# Side-chain chemistry at the interface of a minibinder and a viral DUF1353 protein

A binder at this site must cover two different kinds of surface. One is a long helix on which small and aliphatic side chains alternate with arginines, and the other is a cluster of loops that mixes acidic, basic and aromatic groups. The target is a DUF1353 domain-containing protein from a viral metagenome, and the sequence may represent only one domain of it.

Target: MSAFTDPIRIHQDPDDPKFWITDAVHRYHVGSEDSDEVITVPEGFRTDFQSIPPPLWSIFGHPLDAYAASGLFHDYIYQFPGDGVEEDRSRGCCDNLYEEMNEVLKCPWWKRMGKWLGVRIGGWRAWKRYRAAERARKATERAREIVAKIQEKYSNTEG

Starting binder: SIIKRLLSIAQYYINRLEDSYERIERAKSPEDYDRYLDDYGRLSARYIPIIMRILRIIQELLQ

Here is the predicted structure of the unmutated complex.
Amino acid sequence: MSAFTDPIRIHQDPDDPKFWITDAVHRYHVGSEDSDEVITVPEGFRTDFQSIPPPLWSIFGHPLDAYAASGLFHDYIYQFPGDGVEEDRSRGCCDNLYEEMNEVLKCPWWKRMGKWLGVRIGGWRAWKRYRAAERARKATERAREIVAKIQEKYSNTEG
Amino acid sequence: SIIKRLLSIAQYYINRLEDSYERIERAKSPEDYDRYLDDYGRLSARYIPIIMRILRIIQELLQ
């Protein structure tokens, strides 16, 4: 059975109250406590819960309610969908894990389904922004590496 | 030379993208973070294709 193995420990950013910062490592074991698939949110992870659409907050509860752990992990795996696995999770997989986490946290089924549906419909913008930014960052790093190799080769041929 | 000029252009665009990403990391407010993330998205959509085309041309010239 999937499990959270760490109590939630976060504090509000004093300079920007919209953001919350983890004070410790937070782990979620997918499938069982002995699972090789462990999602690990590092200490110092800063989040504003953007992966959870704000209209959901007034209907199904604020991300910092009794189910805050699921919101924390959902925002984290939207940013880092490959954590704890060999291939990046799809958005659908991340949203299904969010629903599972809420079940582990004993969220009532109607609230769980509402939260799940909300991220299925409204989480797309955050997902796209994170995927596009990560792809661009990796492409820029690759381009820098290619430039470095070309400069070395060109320097030798000019030589 | 033409390769040296092309490298300089590619490096300019790479520098702009790296600077834009750094602003995201140093953002001090949610408004700045959102703005910088959107800026980075727009710049990368324009600049990545240009960079990759330039690098491809250079690699073909060095063949």
């Amino acid at each position: 059975m999937s499990a959270f193995t760490d109590p939630i420990r976060i504090h509000q950013d004093p300079d920007d109250p919209k953001f919350w910062i983890t004070d410790a490592v937070h782990r979620y074991h997918v499938g069982s406590e002995d699972s090789d698939e462990v999602i690990t949110v590092p200490e110092g992870f800063r989040t504003d819960f953007q992966s959870i659409p704000p209209p959901l907050w007034s209907i199904f509860g604020h991300p910092l309610d009794a189910y805050a752990a699921s919101g924390l992990f959902h925002d984290y795996i939207y940013q880092f969908p490959g954590d704890g696995v060999e291939e990046d999770r799809s958005r659908g997989c991340c949203d299904n894990l969010y629903e599972e986490m809420n079940e582990v946290l004993k969220c009532p089924w109607w609230k769980r389904m509402g939260k799940w549906l909300g991220v299925r419909i409204g989480g797309w913008r955050a997902w796209k922004r994170y995927r596009a930014a990560e792809r661009a960052r990796k492409a820029t790093e690759r381009a820098r590496e290619i430039v470095a190799k070309i400069q070395e080769k060109y320097s030798n041929t000019e030589g | 030379s033409i390769i040296k000029r092309l490298l300089s252009i590619a490096q300019y665009y790479i520098n702009r993208l790296e600077d834009s990403y750094e602003r995201i990391e140093r953002a001090k407010s949610p408004e700045d973070y959102d703005r910088y993330l959107d800026d980075y998205g727009r710049l990368s959509a324009r600049y990545i294709p240009i960079i990759m085309r330039i690098l491809r041309i250079i690699q073909e010239l060095l063949q």

The binder has 63 residues and two helices joined by a short loop. Both helices lie along the target helix that spans Arg129 to Tyr154, while the start of the second reaches the target's loops. Each candidate carries one mutation and is compared with the parent sequence, the best design up to that point. All structures and binding effects described here are computed, not measured.

## P30S

Binder Pro30 opens the second helix and rests against target Asp16, Lys18 and Phe19. Replacing it with serine is predicted to be helpful, and the candidate becomes the parent sequence. Ser30 stays against Lys18 and Phe19 and forms a backbone hydrogen bond to Asp16, plausibly because it has the amide hydrogen that proline lacks. Binder Tyr33 and Leu37 also gain contacts with target Phe19 and Tyr130, respectively.

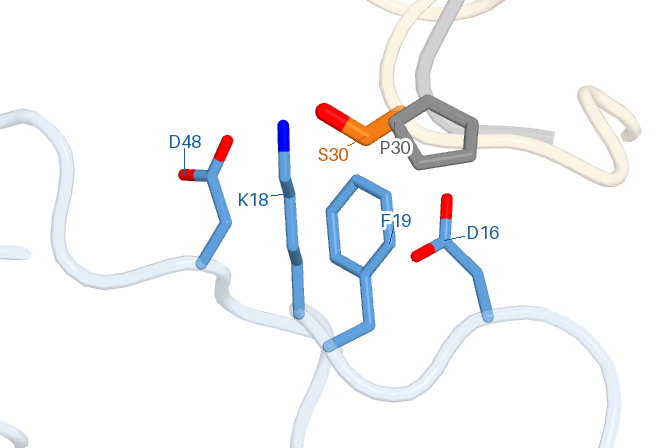
P30S beside target Asp16, Lys18, Phe19 and Asp48, with the old side chain gray, the new one orange and target residues blue, as in all close-ups. Each close-up shows one of several predicted models, with close polar atoms joined by dashes; a bond that most other predictions lack is treated as absent in the text.

## Q11I

In the binder's first helix, Gln11 lies against target Val147. Isoleucine here is predicted to be harmless but no improvement, so the parent sequence stands. Ile11 touches the same valine, which suggests that the nonpolar stem of glutamine already supplies enough contact.

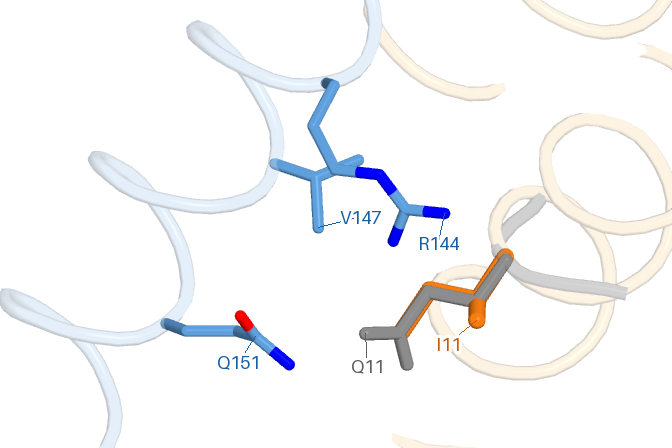
Q11I with target Arg144, Val147 and Gln151.

## L55N

Leu55, late in the binder's second helix, covers target Ala143 and Ile146. The change to asparagine is predicted to be harmful and is dropped. Asn55 meets Ile146 and Ile150 but leaves Ala143, and amid other shifts the hydrogen bond from binder Asn15 to target Arg144 disappears. A short polar amide probably makes a poor cover for this hydrophobic patch.

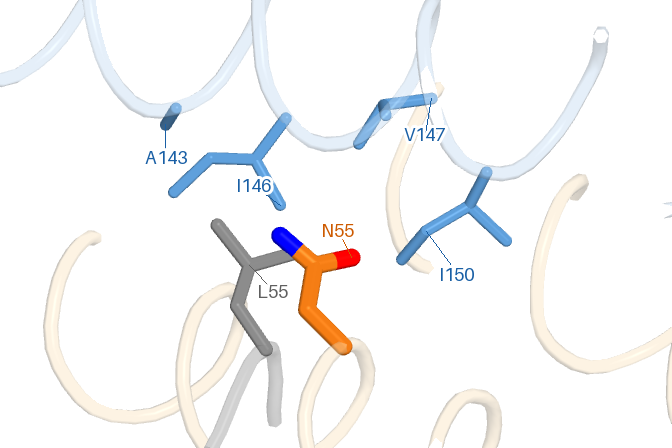
L55N with target Ala143, Ile146, Val147 and Ile150.

## S44I

Midway along the second helix, binder Ser44 only grazes target Ala136. Isoleucine is predicted to be very harmful, and serine stays. The candidate has no reliably modelled binding position, so its contacts cannot be interpreted. One possibility is that the gap over the target helix is too narrow for a branched side chain.

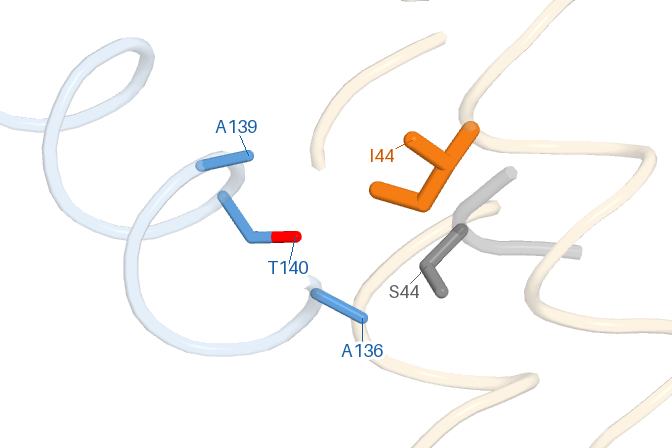
S44I with target Ala136, Ala139 and Thr140.

## D34H

Binder Asp34, early in the second helix, forms a salt bridge and a backbone hydrogen bond with target Arg129, but also sits near the like charge of target Asp48. Histidine is predicted to be very helpful, and this candidate takes over as the parent sequence.

His34 hydrogen-bonds to both Asp48 and Arg129, keeps the backbone bond, and lies against Gln50 and Tyr130 as well. Relief of charge repulsion probably outweighs the lost salt bridge. The imidazole ring, which can both donate and accept hydrogen bonds, also suits a position between opposite charges.

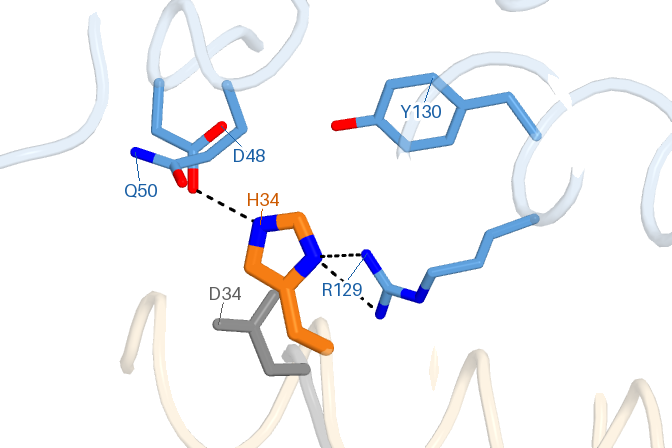
D34H with target Asp48, Gln50, Arg129 and Tyr130.

## K4E

Near the binder's N-terminus, Lys4 makes marginal contact with target Tyr154. Reversing its charge is predicted to be neutral, and the mutation is not retained. Glu4 leans more fully on the tyrosine, while binder Met52 loses contact with target Ala143. Charge appears to matter little at this edge.

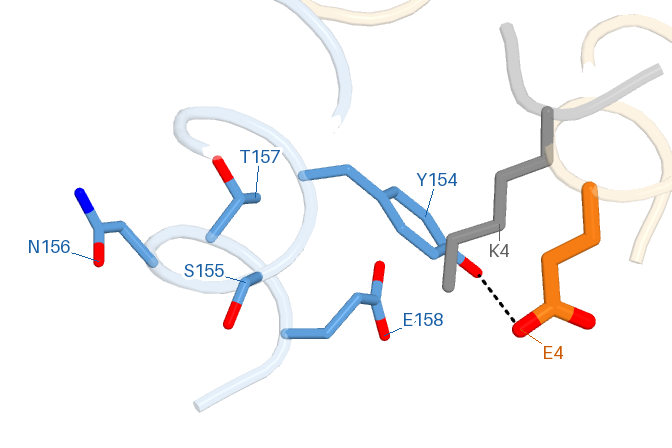
K4E with target Tyr154, Ser155, Asn156, Thr157 and Glu158.

## S29A

Ser29, in the binder's connecting loop, just brushes target Asp16 and Phe19. Alanine is predicted to be strongly harmful and is rejected. Ala29 has no persistent target contact, binder Ala27 loses its backbone hydrogen bond to target Arg46, and binder Ser30 leaves target Lys18 and Phe19. Serine often caps the start of a helix, so its hydroxyl may hold these neighbors in position.

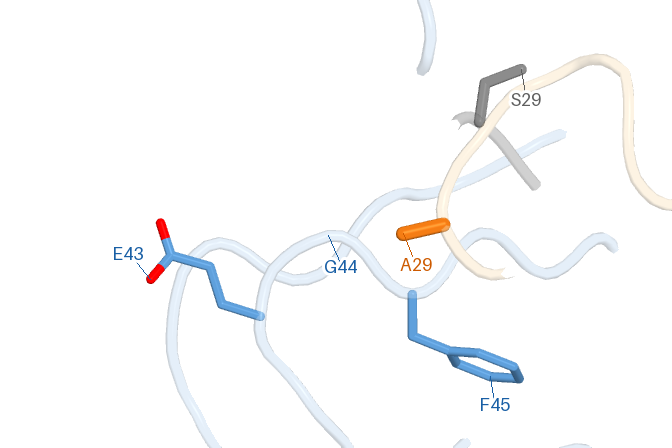
S29A with target Glu43, Gly44 and Phe45, the old binder superimposed on the new pose.

## E25K

Toward the end of the first helix, binder Glu25 is in slight contact with target Arg46. A lysine there is predicted to be harmful, leaving the parent sequence unchanged. Lys25 makes no lasting contact with the target. Electrostatics offers a likely reason, since an acid can attract the arginine even at a distance, whereas lysine would repel it.

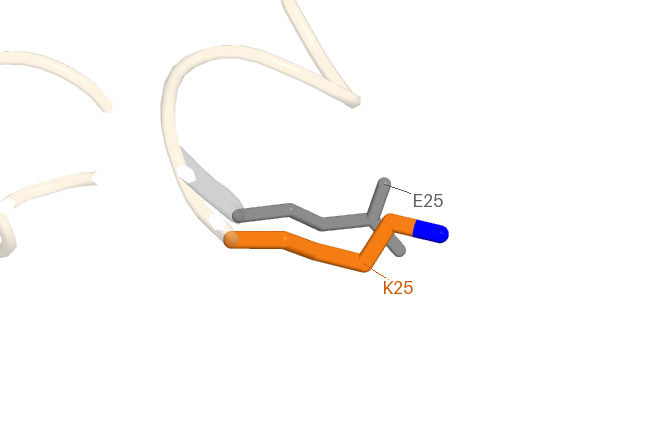
E25K, with no target residue near enough to be drawn.

## L55F

In the current parent sequence, binder Leu55 touches target Ala143, Ile146 and Val147. Phenylalanine is predicted to be harmless, though it offers no advantage and is not adopted. The ring keeps all three contacts and extends to Ile150. Together with L55N, this suggests that the patch needs hydrophobic cover and that leucine provides enough.

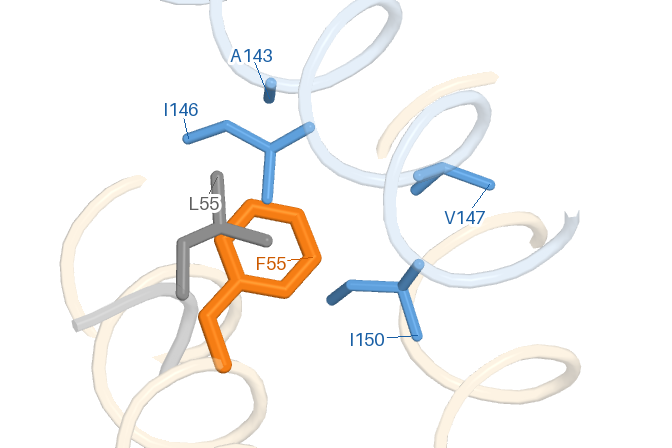
L55F with target Ala143, Ile146, Val147 and Ile150.

## S29N

This candidate puts asparagine in place of binder Ser29, the loop residue that skims target Asp16 and Phe19. The mutation is predicted to be harmful, though less so than alanine, and is set aside. Asn29 rests against Asp16. Asparagine can also cap a helix, so it may partly reproduce a structural role that serine fills better and alanine cannot fill.

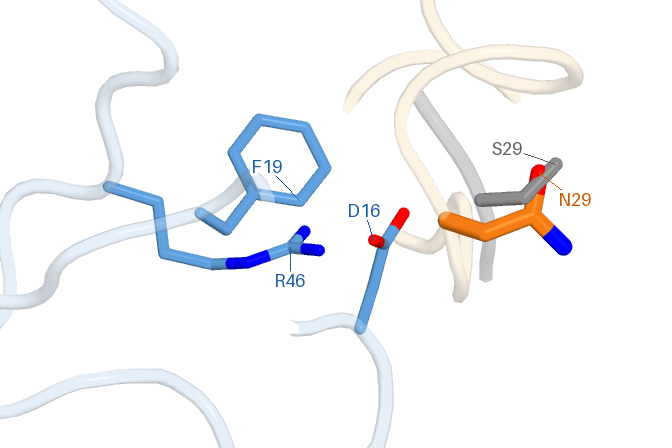
S29N with target Asp16, Phe19 and Arg46.

## L7V

Binder Leu7, in the first helix, lies on target Val147 and Ile150. Shortening it to valine is predicted to make no real difference, and leucine remains. Val7 gives up both contacts and meets Gln151 instead, so the exact fit here seems unimportant.

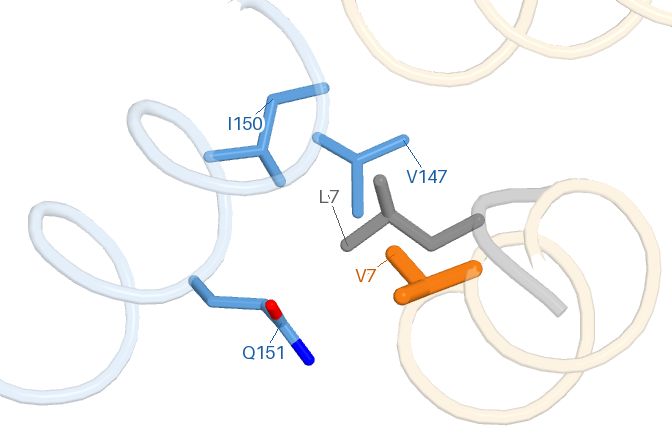
L7V with target Val147, Ile150 and Gln151.

## L55P

Proline next replaces binder Leu55, the cover for target Ala143, Ile146 and Val147. It is predicted to be harmful and is not kept. Like asparagine, Pro55 touches Ile146 and Ile150 while missing Ala143, which both leucine and phenylalanine reach. Proline also lacks a backbone amide hydrogen and may distort the binder's helix.

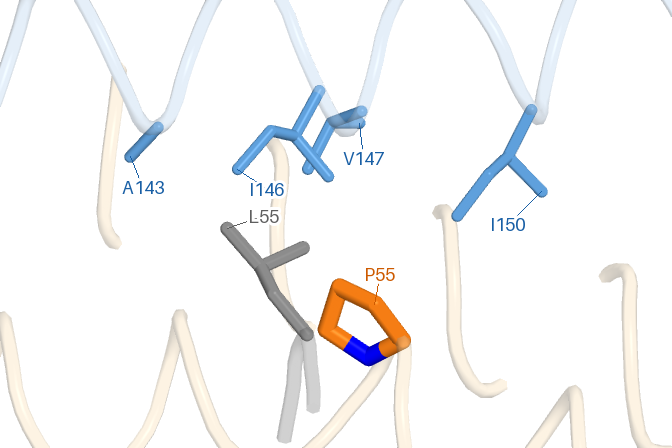
L55P with target Ala143, Ile146, Val147 and Ile150.

## K4Q

Here binder Lys4, at the fringe of target Tyr154, becomes glutamine. The effect is predicted to be neutral, and the parent sequence keeps its lysine. Gln4 settles against the tyrosine as glutamate does. Positive, negative and uncharged side chains thus fare alike, as expected of a position that is probably exposed to solvent.

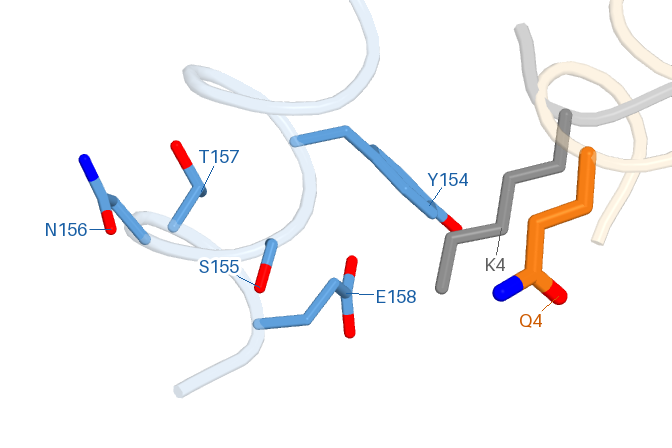
K4Q with target Tyr154, Ser155, Asn156, Thr157 and Glu158.

## L17K

Leu17 of the binder's first helix sits against target Thr140. Lysine is predicted to be severely harmful and is discarded. Lys17 keeps the contact and adds a hydrogen bond to the threonine, but the Asn15 hydrogen bond to target Arg144 and the His34 backbone bond to target Arg129 are lost. The new bond probably cannot repay the cost of partly burying a polar group.

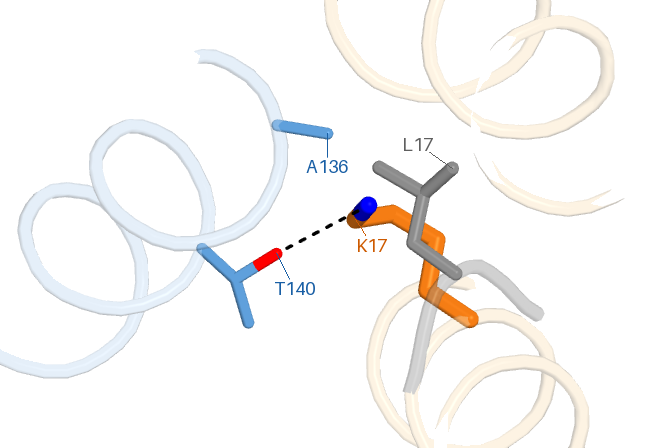
L17K with target Ala136 and Thr140.

## H34R

Binder His34 links target Asp48 and Arg129 and adjoins Gln50 and Tyr130. Arginine is predicted to be harmless, with no gain that would displace histidine. Arg34 forms a salt bridge with Asp48, hydrogen-bonds to its backbone and touches Gln50, but leaves Arg129 and Tyr130. Binder Asp38 gains a salt bridge to target Arg125. What histidine and arginine share, and aspartate lacks, is a favorable interaction with Asp48, which may be the main requirement.

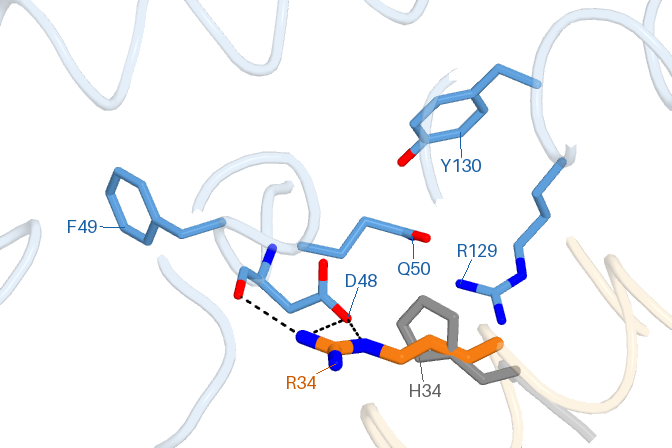
H34R with target Asp48, Phe49, Gln50, Arg129 and Tyr130.

## I14D

At the middle of the first helix, binder Ile14 contacts target Ala143 and Arg144. Aspartate is predicted to be highly harmful and is not carried forward. No dependable bound arrangement emerges for this candidate. Although a salt bridge with Arg144 is conceivable, the mutation probably replaces a sheltered hydrophobic contact with a poorly solvated charge.

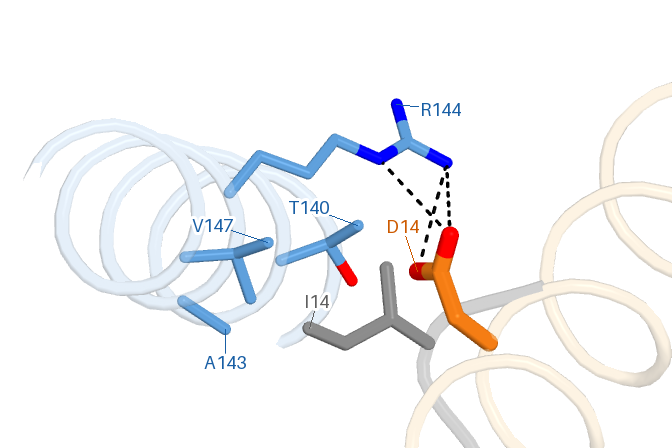
I14D with target Thr140, Ala143, Arg144 and Val147.

## L17H

Binder Leu17, the neighbor of target Thr140, is now changed to histidine. This is predicted to be very harmful, so leucine is retained. His17 hydrogen-bonds to Thr140 and touches Ala136, while the His34 backbone bond to target Arg129 is again lost. Both polar replacements bond to the threonine yet fare badly, which suggests that leucine's shape and hydrophobicity matter more.

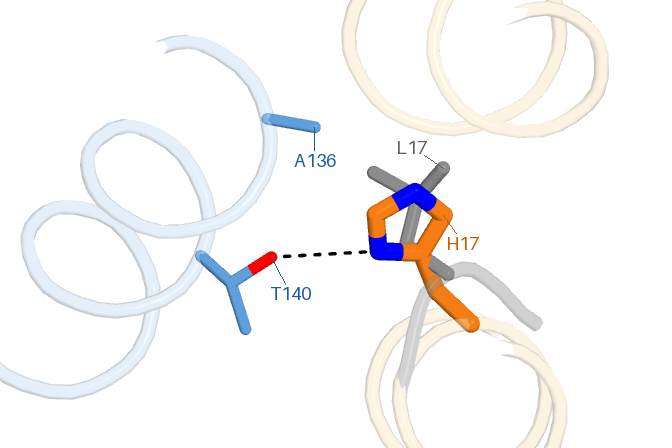
L17H with target Ala136 and Thr140.

## M52F

Met52, on the binder's second helix, touches target Ala143. Phenylalanine is predicted to be neither helpful nor harmful, and methionine stays. Phe52 spreads over Ala139, Arg142, Ala143 and Ile146. The contacts do not explain why this broader coverage brings no benefit.

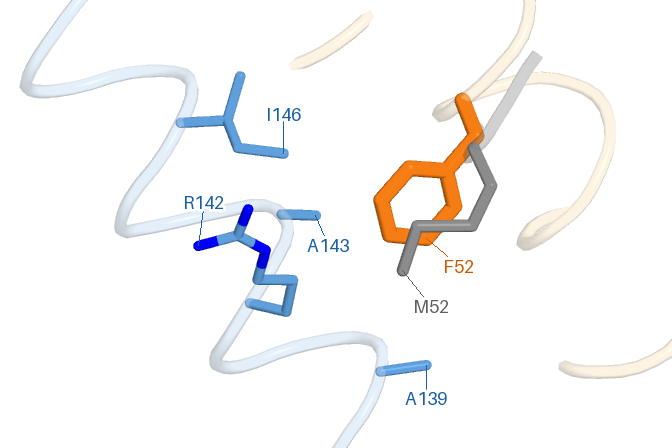
M52F with target Ala139, Arg142, Ala143 and Ile146.

## S30Q

Binder Ser30 lies against target Lys18 and Phe19, bonds to Asp16 through its backbone, and in this parent sequence also hydrogen-bonds to Asp48. Glutamine is predicted to be helpful and is adopted. Gln30 preserves all these interactions and adds close packing with Asp48. Its longer side chain probably fills the space between the loops better, while retaining the backbone amide hydrogen absent from proline.

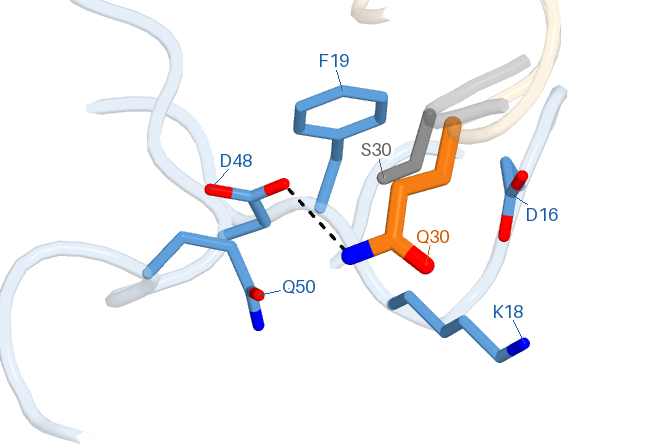
S30Q with target Asp16, Lys18, Phe19, Asp48 and Gln50.

## The final design

The best design differs from the start by P30Q+D34H, with position 30 changed by way of serine. It is predicted to bind far better than the starting binder, and its interface is modelled with confidence.

Final binder: SIIKRLLSIAQYYINRLEDSYERIERAKSQEDYHRYLDDYGRLSARYIPIIMRILRIIQELLQ

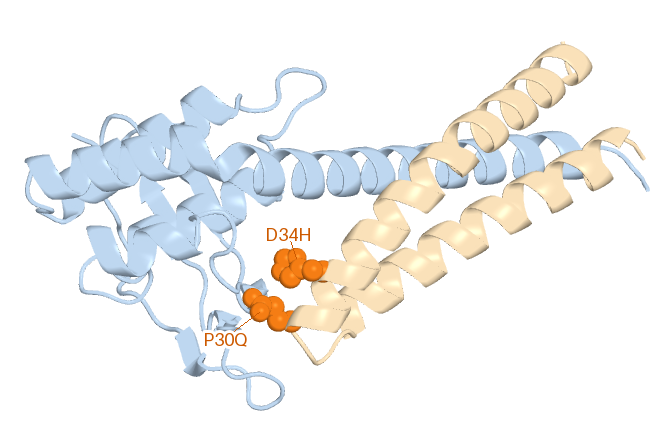
The final complex, with the target pale blue, the binder pale orange and the side chains that differ from the start as orange spheres.

## What this target wants from a binder

At the target's loops, the predictions favor glutamine at binder position 30, with a backbone amide free to meet target Asp16. Position 34 should complement target Asp48 with histidine or arginine, and an acid there is best avoided. Binder Ser29 and Glu25 are worth keeping despite their slight direct contacts.

Along the target helix, the predictions favor hydrophobic side chains at binder positions 14, 17 and 55, over target Thr140, Ala143 and Ile146, and a small residue such as serine at position 44. Polar or charged replacements at those hydrophobic positions are disfavored even when they add a hydrogen bond, as is proline at 55. The salt bridges from binder Glu18 and Asp38 to target Arg144 and Arg129 persist in the final model, although neither is tested by mutation. Binder positions 4, 7, 11 and 52 tolerate the changes tried, and extra hydrophobic bulk at 52 or 55 brings no predicted gain.